# Mutating a nanobody against an RloB domain-containing protein

The target is an RloB domain-containing protein from an unclassified Boseongicola, possibly just one domain of it: MARRPAYRPQRRRIFVACEGASEVGYVALNRLIAEEAGLQVHLDIHDCCGGDPLAIVESAARMHNLRRAKRGAYVARSIFLDADRHGHQPDRSARAGRLIRKHGFHVVWSRPVLEALLLRHFPETERLQPATSDLAFEALIGRWPDYRKGMAAMELRDRLDAAAVARAADAEPALRTFLDLIDPGFLRA

The starting binder is a 121-residue nanobody (VHH): QVQLVESGGGLVQAGGSLRLSCAASGFTGRILVTWWYRQAPGKEREWVAAINGSGSTTWYADSVKGRFTISRDNAKNTVYLQMNSLKPEDTAVYYCNVAIRRIGKSIGDYWGQGTQVTVSA

The nanobody sits on a target helix carrying S133, D134, F137, E138 and I141, and on the following loop, from P145 to K149. The site thus offers acidic groups, a hydrophobic patch and exposed backbone. Positions are numbered sequentially along each chain, not by an antibody scheme.

All structures and binding effects here are computed, and none is measured. Each round mutates the baseline, meaning the best design so far, and is compared with it.

## Round 1: A to L at position 50

The binder's A50, in CDR2, only grazes target P145. The leucine variant is predicted to bind less avidly than the baseline and is dropped. It has no reliable pose from which to read contacts, but leucine may be too bulky for the space beside the proline.

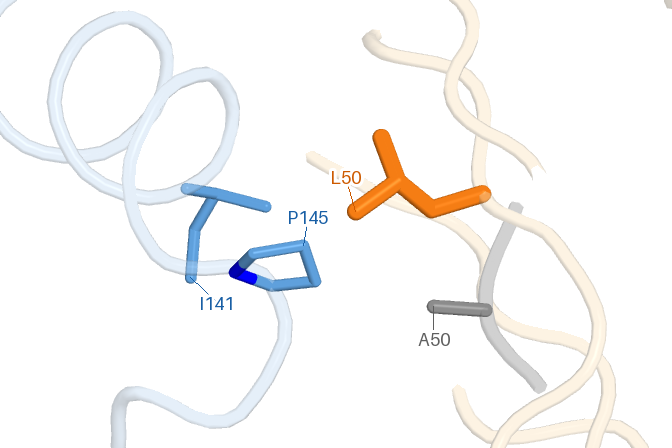
A to L at position 50 near target I141 and P145, with the old side chain gray, the new one orange and target residues blue. In every panel, a dashed line is a polar contact in that particular model; a bond that most other predictions lack is treated as absent in the text.

## Round 2: L to G at position 32, R to V at 101, S to M at 106

L32 in CDR1 rests on target D134 and F137. In CDR3, R101 hydrogen-bonds to target S133 and forms a salt bridge with D134, while S106 brushes target R85.

Predicted affinity falls, and the baseline stands. The pose is uncertain. Removing both a packing side chain and a charge partner could explain the loss, though the mutations cannot be separated.

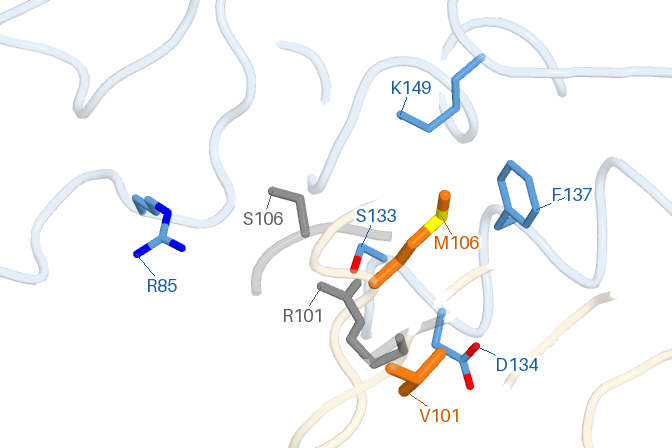
R to V at position 101 and S to M at 106, with target R85, S133, D134, F137 and K149.

## Round 3: V to L at position 33

V33 in CDR1 lies against target I141. Carrying leucine, the nanobody is expected to be a weaker binder, so valine stays. No convincing pose emerges. Both residues are hydrophobic, which suggests a problem of length or shape.

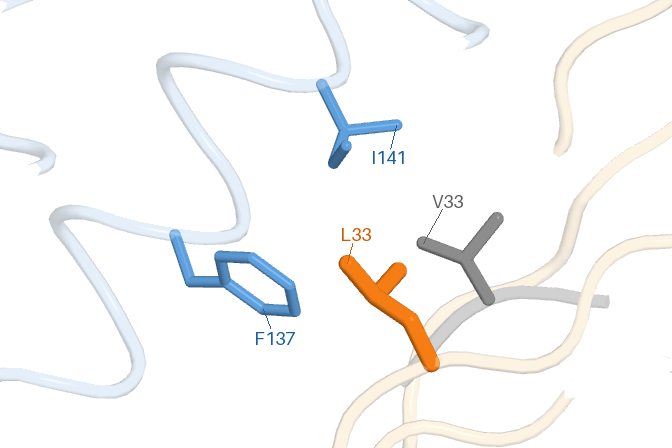
V to L at position 33, with target F137 and I141.

## Round 4: I to L at position 107

I107 in CDR3 contacts target D134, F137 and K149. The swap gives a predicted affinity gain and becomes the baseline.

L107 keeps only the F137 contact. Elsewhere, the binder's L32 trades target F137 for E138, and its W59 reaches target G142. Moving the side chain's branch point may let the interface settle differently, but the contacts do not clearly explain the gain.

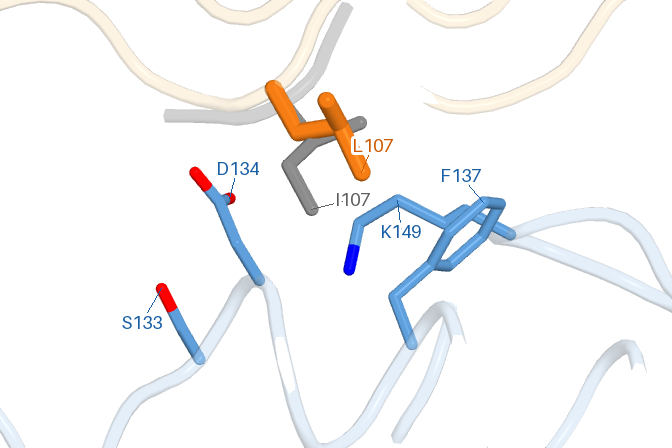
I to L at position 107, with target S133, D134, F137 and K149.

## Round 5: A to M at position 50, R to Q at 101, L to I at 107

A50 skims target P145, R101 holds target S133 and D134, and L107 leans on target F137. With these mutations, the nanobody is predicted to bind far worse, and none is kept.

The model cannot place it with confidence. Added bulk at 50, lost charge at 101 and the reversal of round 4 could each contribute.

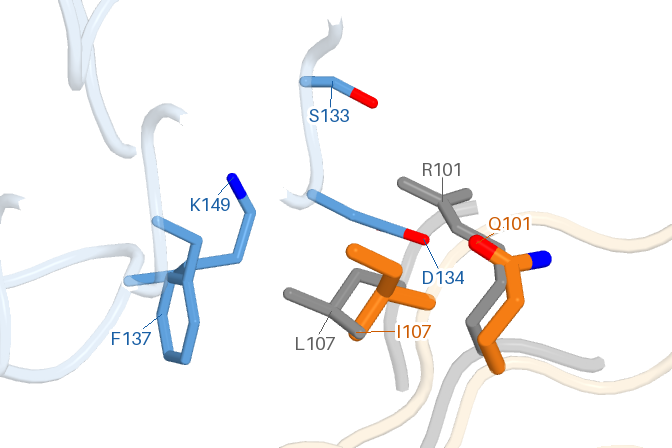
L to I at position 107 and R to Q at 101, laid onto the baseline pose beside target S133, D134, F137 and K149.

## Round 6: R to Y at position 30, L to Y at 32, W to M at 35, A to M at 50

In CDR1, R30 pairs with target D134, and L32 touches D134 and E138. W35 covers target F137 and I141 and hydrogen-bonds to the backbone of P145, which A50 grazes.

By the model's reckoning, this is a much weaker binder, and it is discarded. Its pose is unresolved. Methionine lacks tryptophan's broad ring and hydrogen-bond donor, one plausible cost among several.

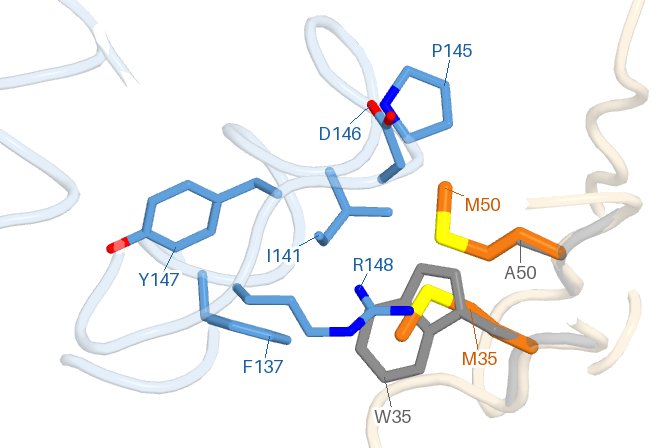
W to M at position 35 and A to M at 50, laid onto the baseline pose beside target F137, I141 and P145 to R148.

## Round 7: W to L at position 59, A to L at 99, R to Y at 101, S to N at 106

W59 in CDR2 spans target I141, G142 and P145. A99 in CDR3 meets target F137, R101 holds S133 and D134, and S106 has no stable partner.

The variant is expected to bind far less avidly, leaving the baseline unchanged. Without a dependable pose, I can only suggest lost aromatic coverage, crowding at F137 or the missing salt bridge.

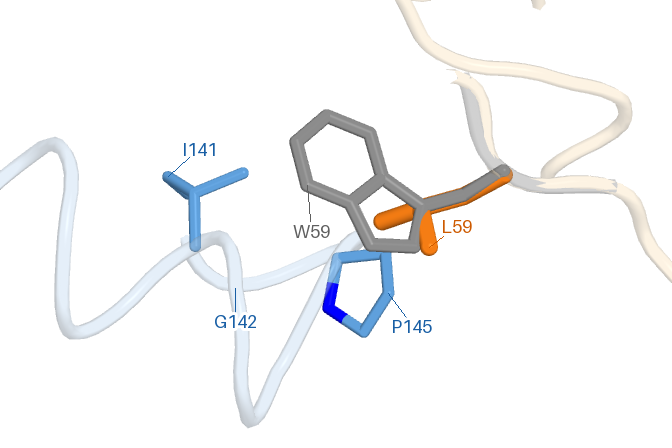
W to L at position 59, laid onto the baseline pose beside target I141, G142 and P145.

## Round 8: A to L at position 50

A50 still sits at the edge of target P145, now with L107 in the binder. Predicted affinity falls sharply, so alanine stays. Again there is no trustworthy pose. Leucine alone loses in both backgrounds, supporting the inference that space here is tight.

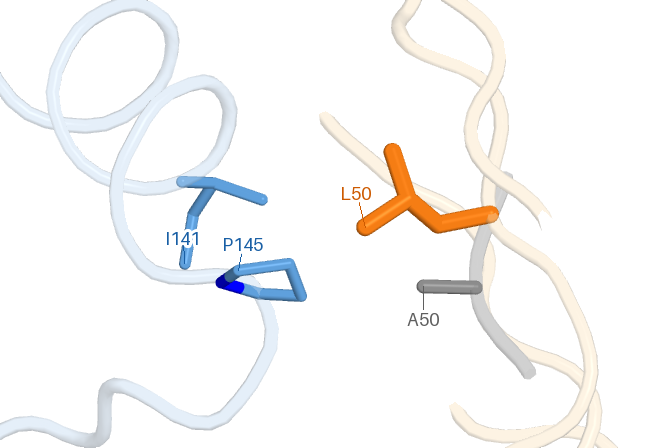
A to L at position 50, with target I141 and P145.

## Round 9: V to L at position 33, T to S at 57, R to T at 101

V33 contacts target I141, T57 in CDR2 has no lasting contact, and R101 engages target S133 and D134. Carrying these mutations, the nanobody is modelled as a much weaker binder, and they are dropped.

Its placement is uncertain. Leucine at 33 loses alone in round 3, and threonine at 101 cannot form a salt bridge, so both are suspects.

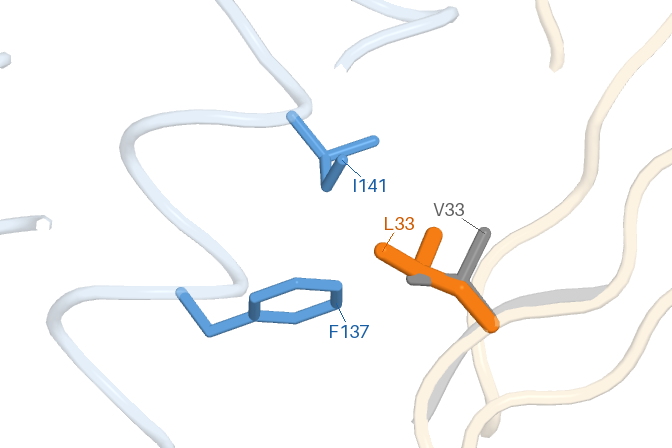
V to L at position 33, laid onto the baseline pose beside target F137 and I141.

## Round 10: L to E at position 32, R to G at 101, L to T at 107

L32 lies on target D134 and E138, R101 pairs with D134, and L107 covers F137. The result is a large predicted affinity loss, and the baseline holds.

No firm pose is found. Adding a negative charge and removing a positive one beside an acidic helix seems unfavorable, and threonine offers F137 less hydrophobic surface.

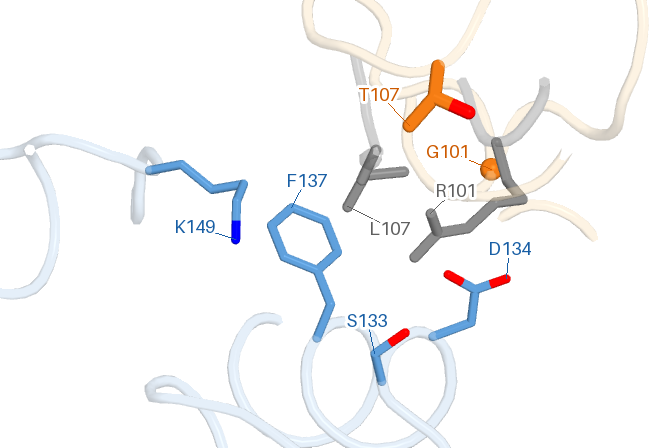
R to G at position 101 and L to T at 107, laid onto the baseline pose beside target S133, D134, F137 and K149.

## Round 11: L to F at position 32

L32 is packed against target D134 and E138. With phenylalanine, the nanobody is predicted to bind far worse, so leucine remains. There is no settled pose to explain this, though the ring may not fit among its present neighbors.

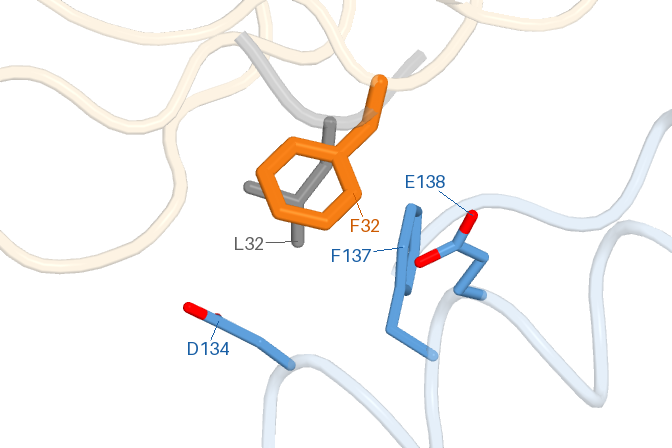
L to F at position 32, with target D134, F137 and E138.

## Round 12: N to L at position 52, T to K at 57, G to Q at 108

N52 and T57 in CDR2 and G108 in CDR3 all lack steady contact with the target. By the model's reckoning, the variant is a much stronger binder, and all three mutations enter the baseline.

L52 now rests on target E138, presumably against its aliphatic stem, while K57 and Q108 find no regular partner. The binder's L32 regains target F137, and L107 picks up target K149. The added packing is a plausible reason, but no single mutation can take the credit.

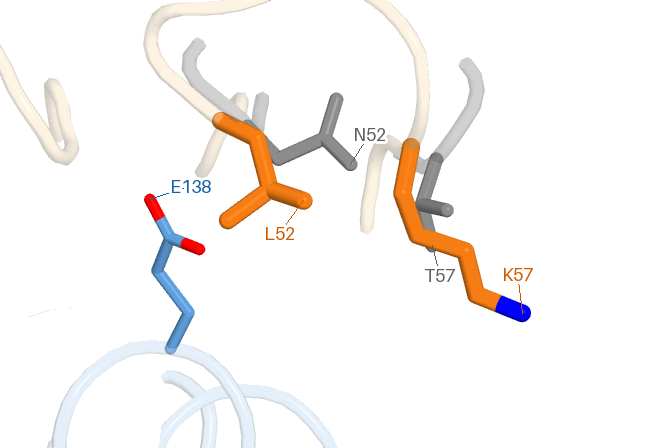
N to L at position 52 and T to K at 57, with target E138.

## Round 13: L to F at position 32, V to A at 33, L to I at 107, D to G at 109

L32 touches target D134 and F137, V33 touches F137 and I141, and L107 touches F137 and K149. D109 in CDR3 has no persistent contact.

This variant is predicted to bind more avidly and becomes the baseline. F32 spreads across target S133, D134 and F137, and I107 keeps leucine's partners. A33 only skims target I141, as G109 does K149. The binder's W35 leaves target F137 for Y147 and R148, adding a hydrogen bond to the Y147 backbone. Salt bridges from binder R30 to target E138 and from R101 to D134 disappear.

Phenylalanine loses alone in round 11, so context matters. Shrinking position 33 may make room for it, although that pairing is never tested separately.

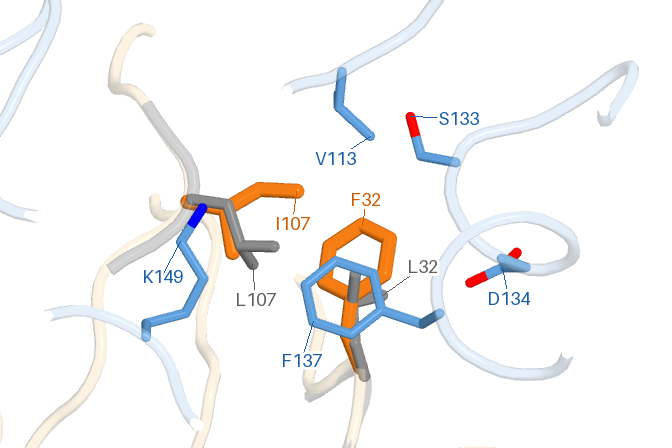
L to F at position 32 and L to I at 107, with the old binder laid onto the new pose beside target V113, S133, D134, F137 and K149.

## Round 14: R to Y at position 30, I to V at 107, G to Q at 109

R30 forms a salt bridge with target D134, I107 contacts F137 and K149, and G109 lightly touches K149. Predicted affinity drops steeply, and nothing carries forward.

The pose is unreliable. Valine may underfill position 107, while tyrosine and glutamine may crowd their surroundings.

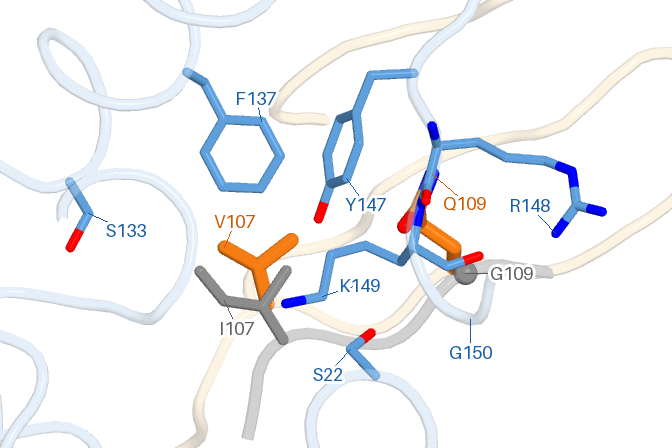
I to V at position 107 and G to Q at 109, laid onto the baseline pose near target F137 and Y147 to G150.

## Round 15: F to H at position 32, A to K at 99, G to D at 109

F32 covers target S133, D134 and F137, A99 also meets F137, and G109 borders K149. So mutated, the nanobody is expected to be a far weaker binder, and the baseline stays.

No clear pose results. Histidine and lysine bring polarity to the hydrophobic patch at F137, a possible cause.

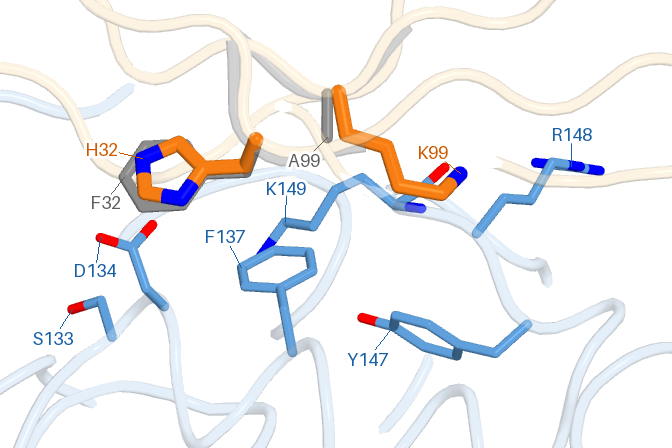
F to H at position 32 and A to K at 99, laid onto the baseline pose near target S133, D134, F137 and Y147 to K149.

## Round 16: R to H at position 30, T to A at 58, R to E at 102

R30 pairs with target D134, while T58 in CDR2 and R102 in CDR3 make no sustained contact. Together the mutations give a predicted affinity gain and form the new baseline.

H30 packs against D134 and hydrogen-bonds to it, so a salt bridge appears dispensable here. A58 and E102 remain without partners, and the contacts leave the source of the gain unclear.

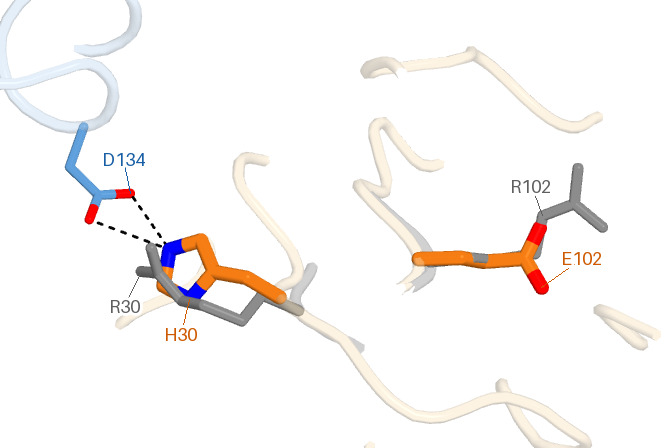
R to H at position 30 and R to E at 102, with target D134.

## Round 17: I to N at position 31, F to I at 32, R to N at 101

I31 in CDR1 has no regular partner, and F32 lies across target S133, D134 and F137. R101 now forms salt bridges with target D82 and D84 and packs against R85 despite their like charges.

The variant is predicted to bind far worse and is set aside. Its pose is doubtful. Asparagine lacks arginine's reach and charge, and losing the ring at 32 may add to the cost.

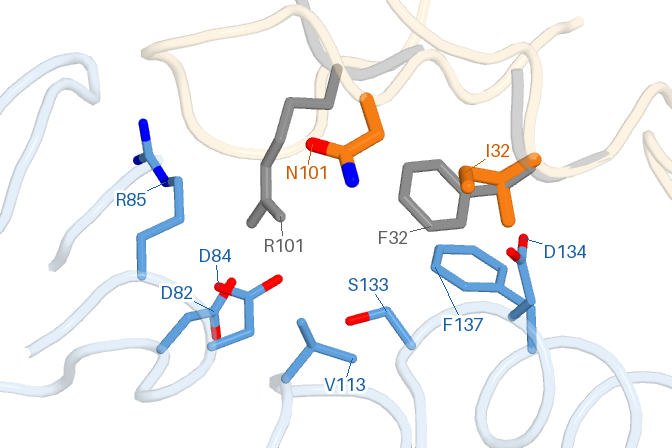
R to N at position 101 and F to I at 32, laid onto the baseline pose near target D82, D84, R85, D134 and F137.

## Round 18: N to T at position 97, S to T at 106, G to A at 109

N97 in CDR3 contacts target R148. S106 now hydrogen-bonds to target E19 and the G51 backbone, and G109 grazes target K149.

By the model's reckoning, this is a much weaker binder, and it is not kept. With no secure pose, the cause is open, but even small additions might disturb a closely fitted CDR3.

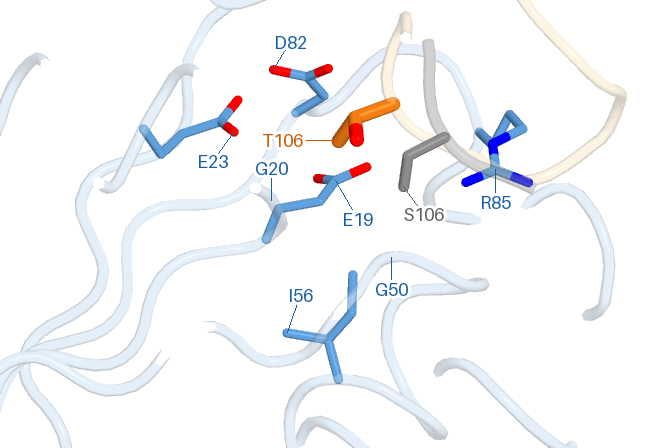
S to T at position 106, laid onto the baseline pose near target E19, G50, D82 and R85.

## The final design

The best design comes from round 16, with a confidently modelled interface and far stronger predicted binding than the start: QVQLVESGGGLVQAGGSLRLSCAASGFTGHIFATWWYRQAPGKEREWVAAILGSGSKAWYADSVKGRFTISRDNAKNTVYLQMNSLKPEDTAVYYCNVAIREIGKSIQGYWGQGTQVTVSA

It carries the mutations of rounds 12, 13 and 16, which return position 107 to its original isoleucine.

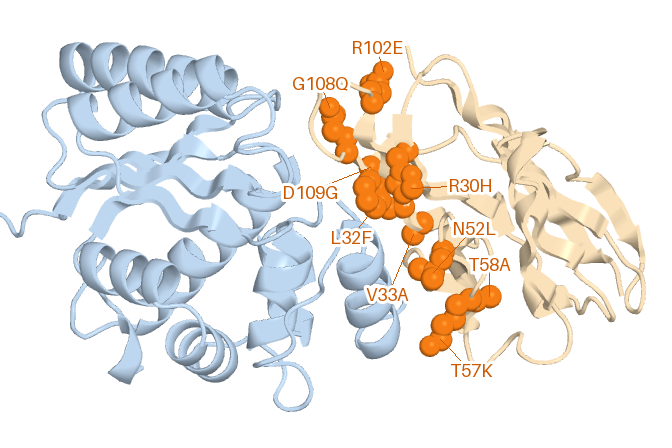
The final complex, with the target pale blue, the binder pale orange and side chains that differ from the start as orange spheres.

## What this target wants

The predictions favor hydrophobic cover for the target helix. The binder's F32, A99 and I107 surround target F137, while W35 and W59 cover I141, and L52 rests on E138. Phenylalanine at 32 is favored only in a combination that includes alanine at 33, and the choice between leucine and isoleucine at 107 may also depend on context.

Along the target's P145 to K149 loop, the models favor aromatics. The binder's W35 and Y37 hydrogen-bond to the backbone, W47 lies on P145 and D146, and Y37 and W111 pack against R148.

Acidic target residues are met by hydrogen-bond donors or positive charges: H30 at D134, S106 at E19, R45 at E155, and R101 at D82 and D84. Every variant replacing R101 loses predicted affinity, though always alongside other mutations.

The clearest things to avoid are leucine at 33 and 50, each predicted to weaken binding on its own. More tentatively, the predictions disfavor polar side chains against target F137 and the removal of the binder's tryptophans at 35 and 59.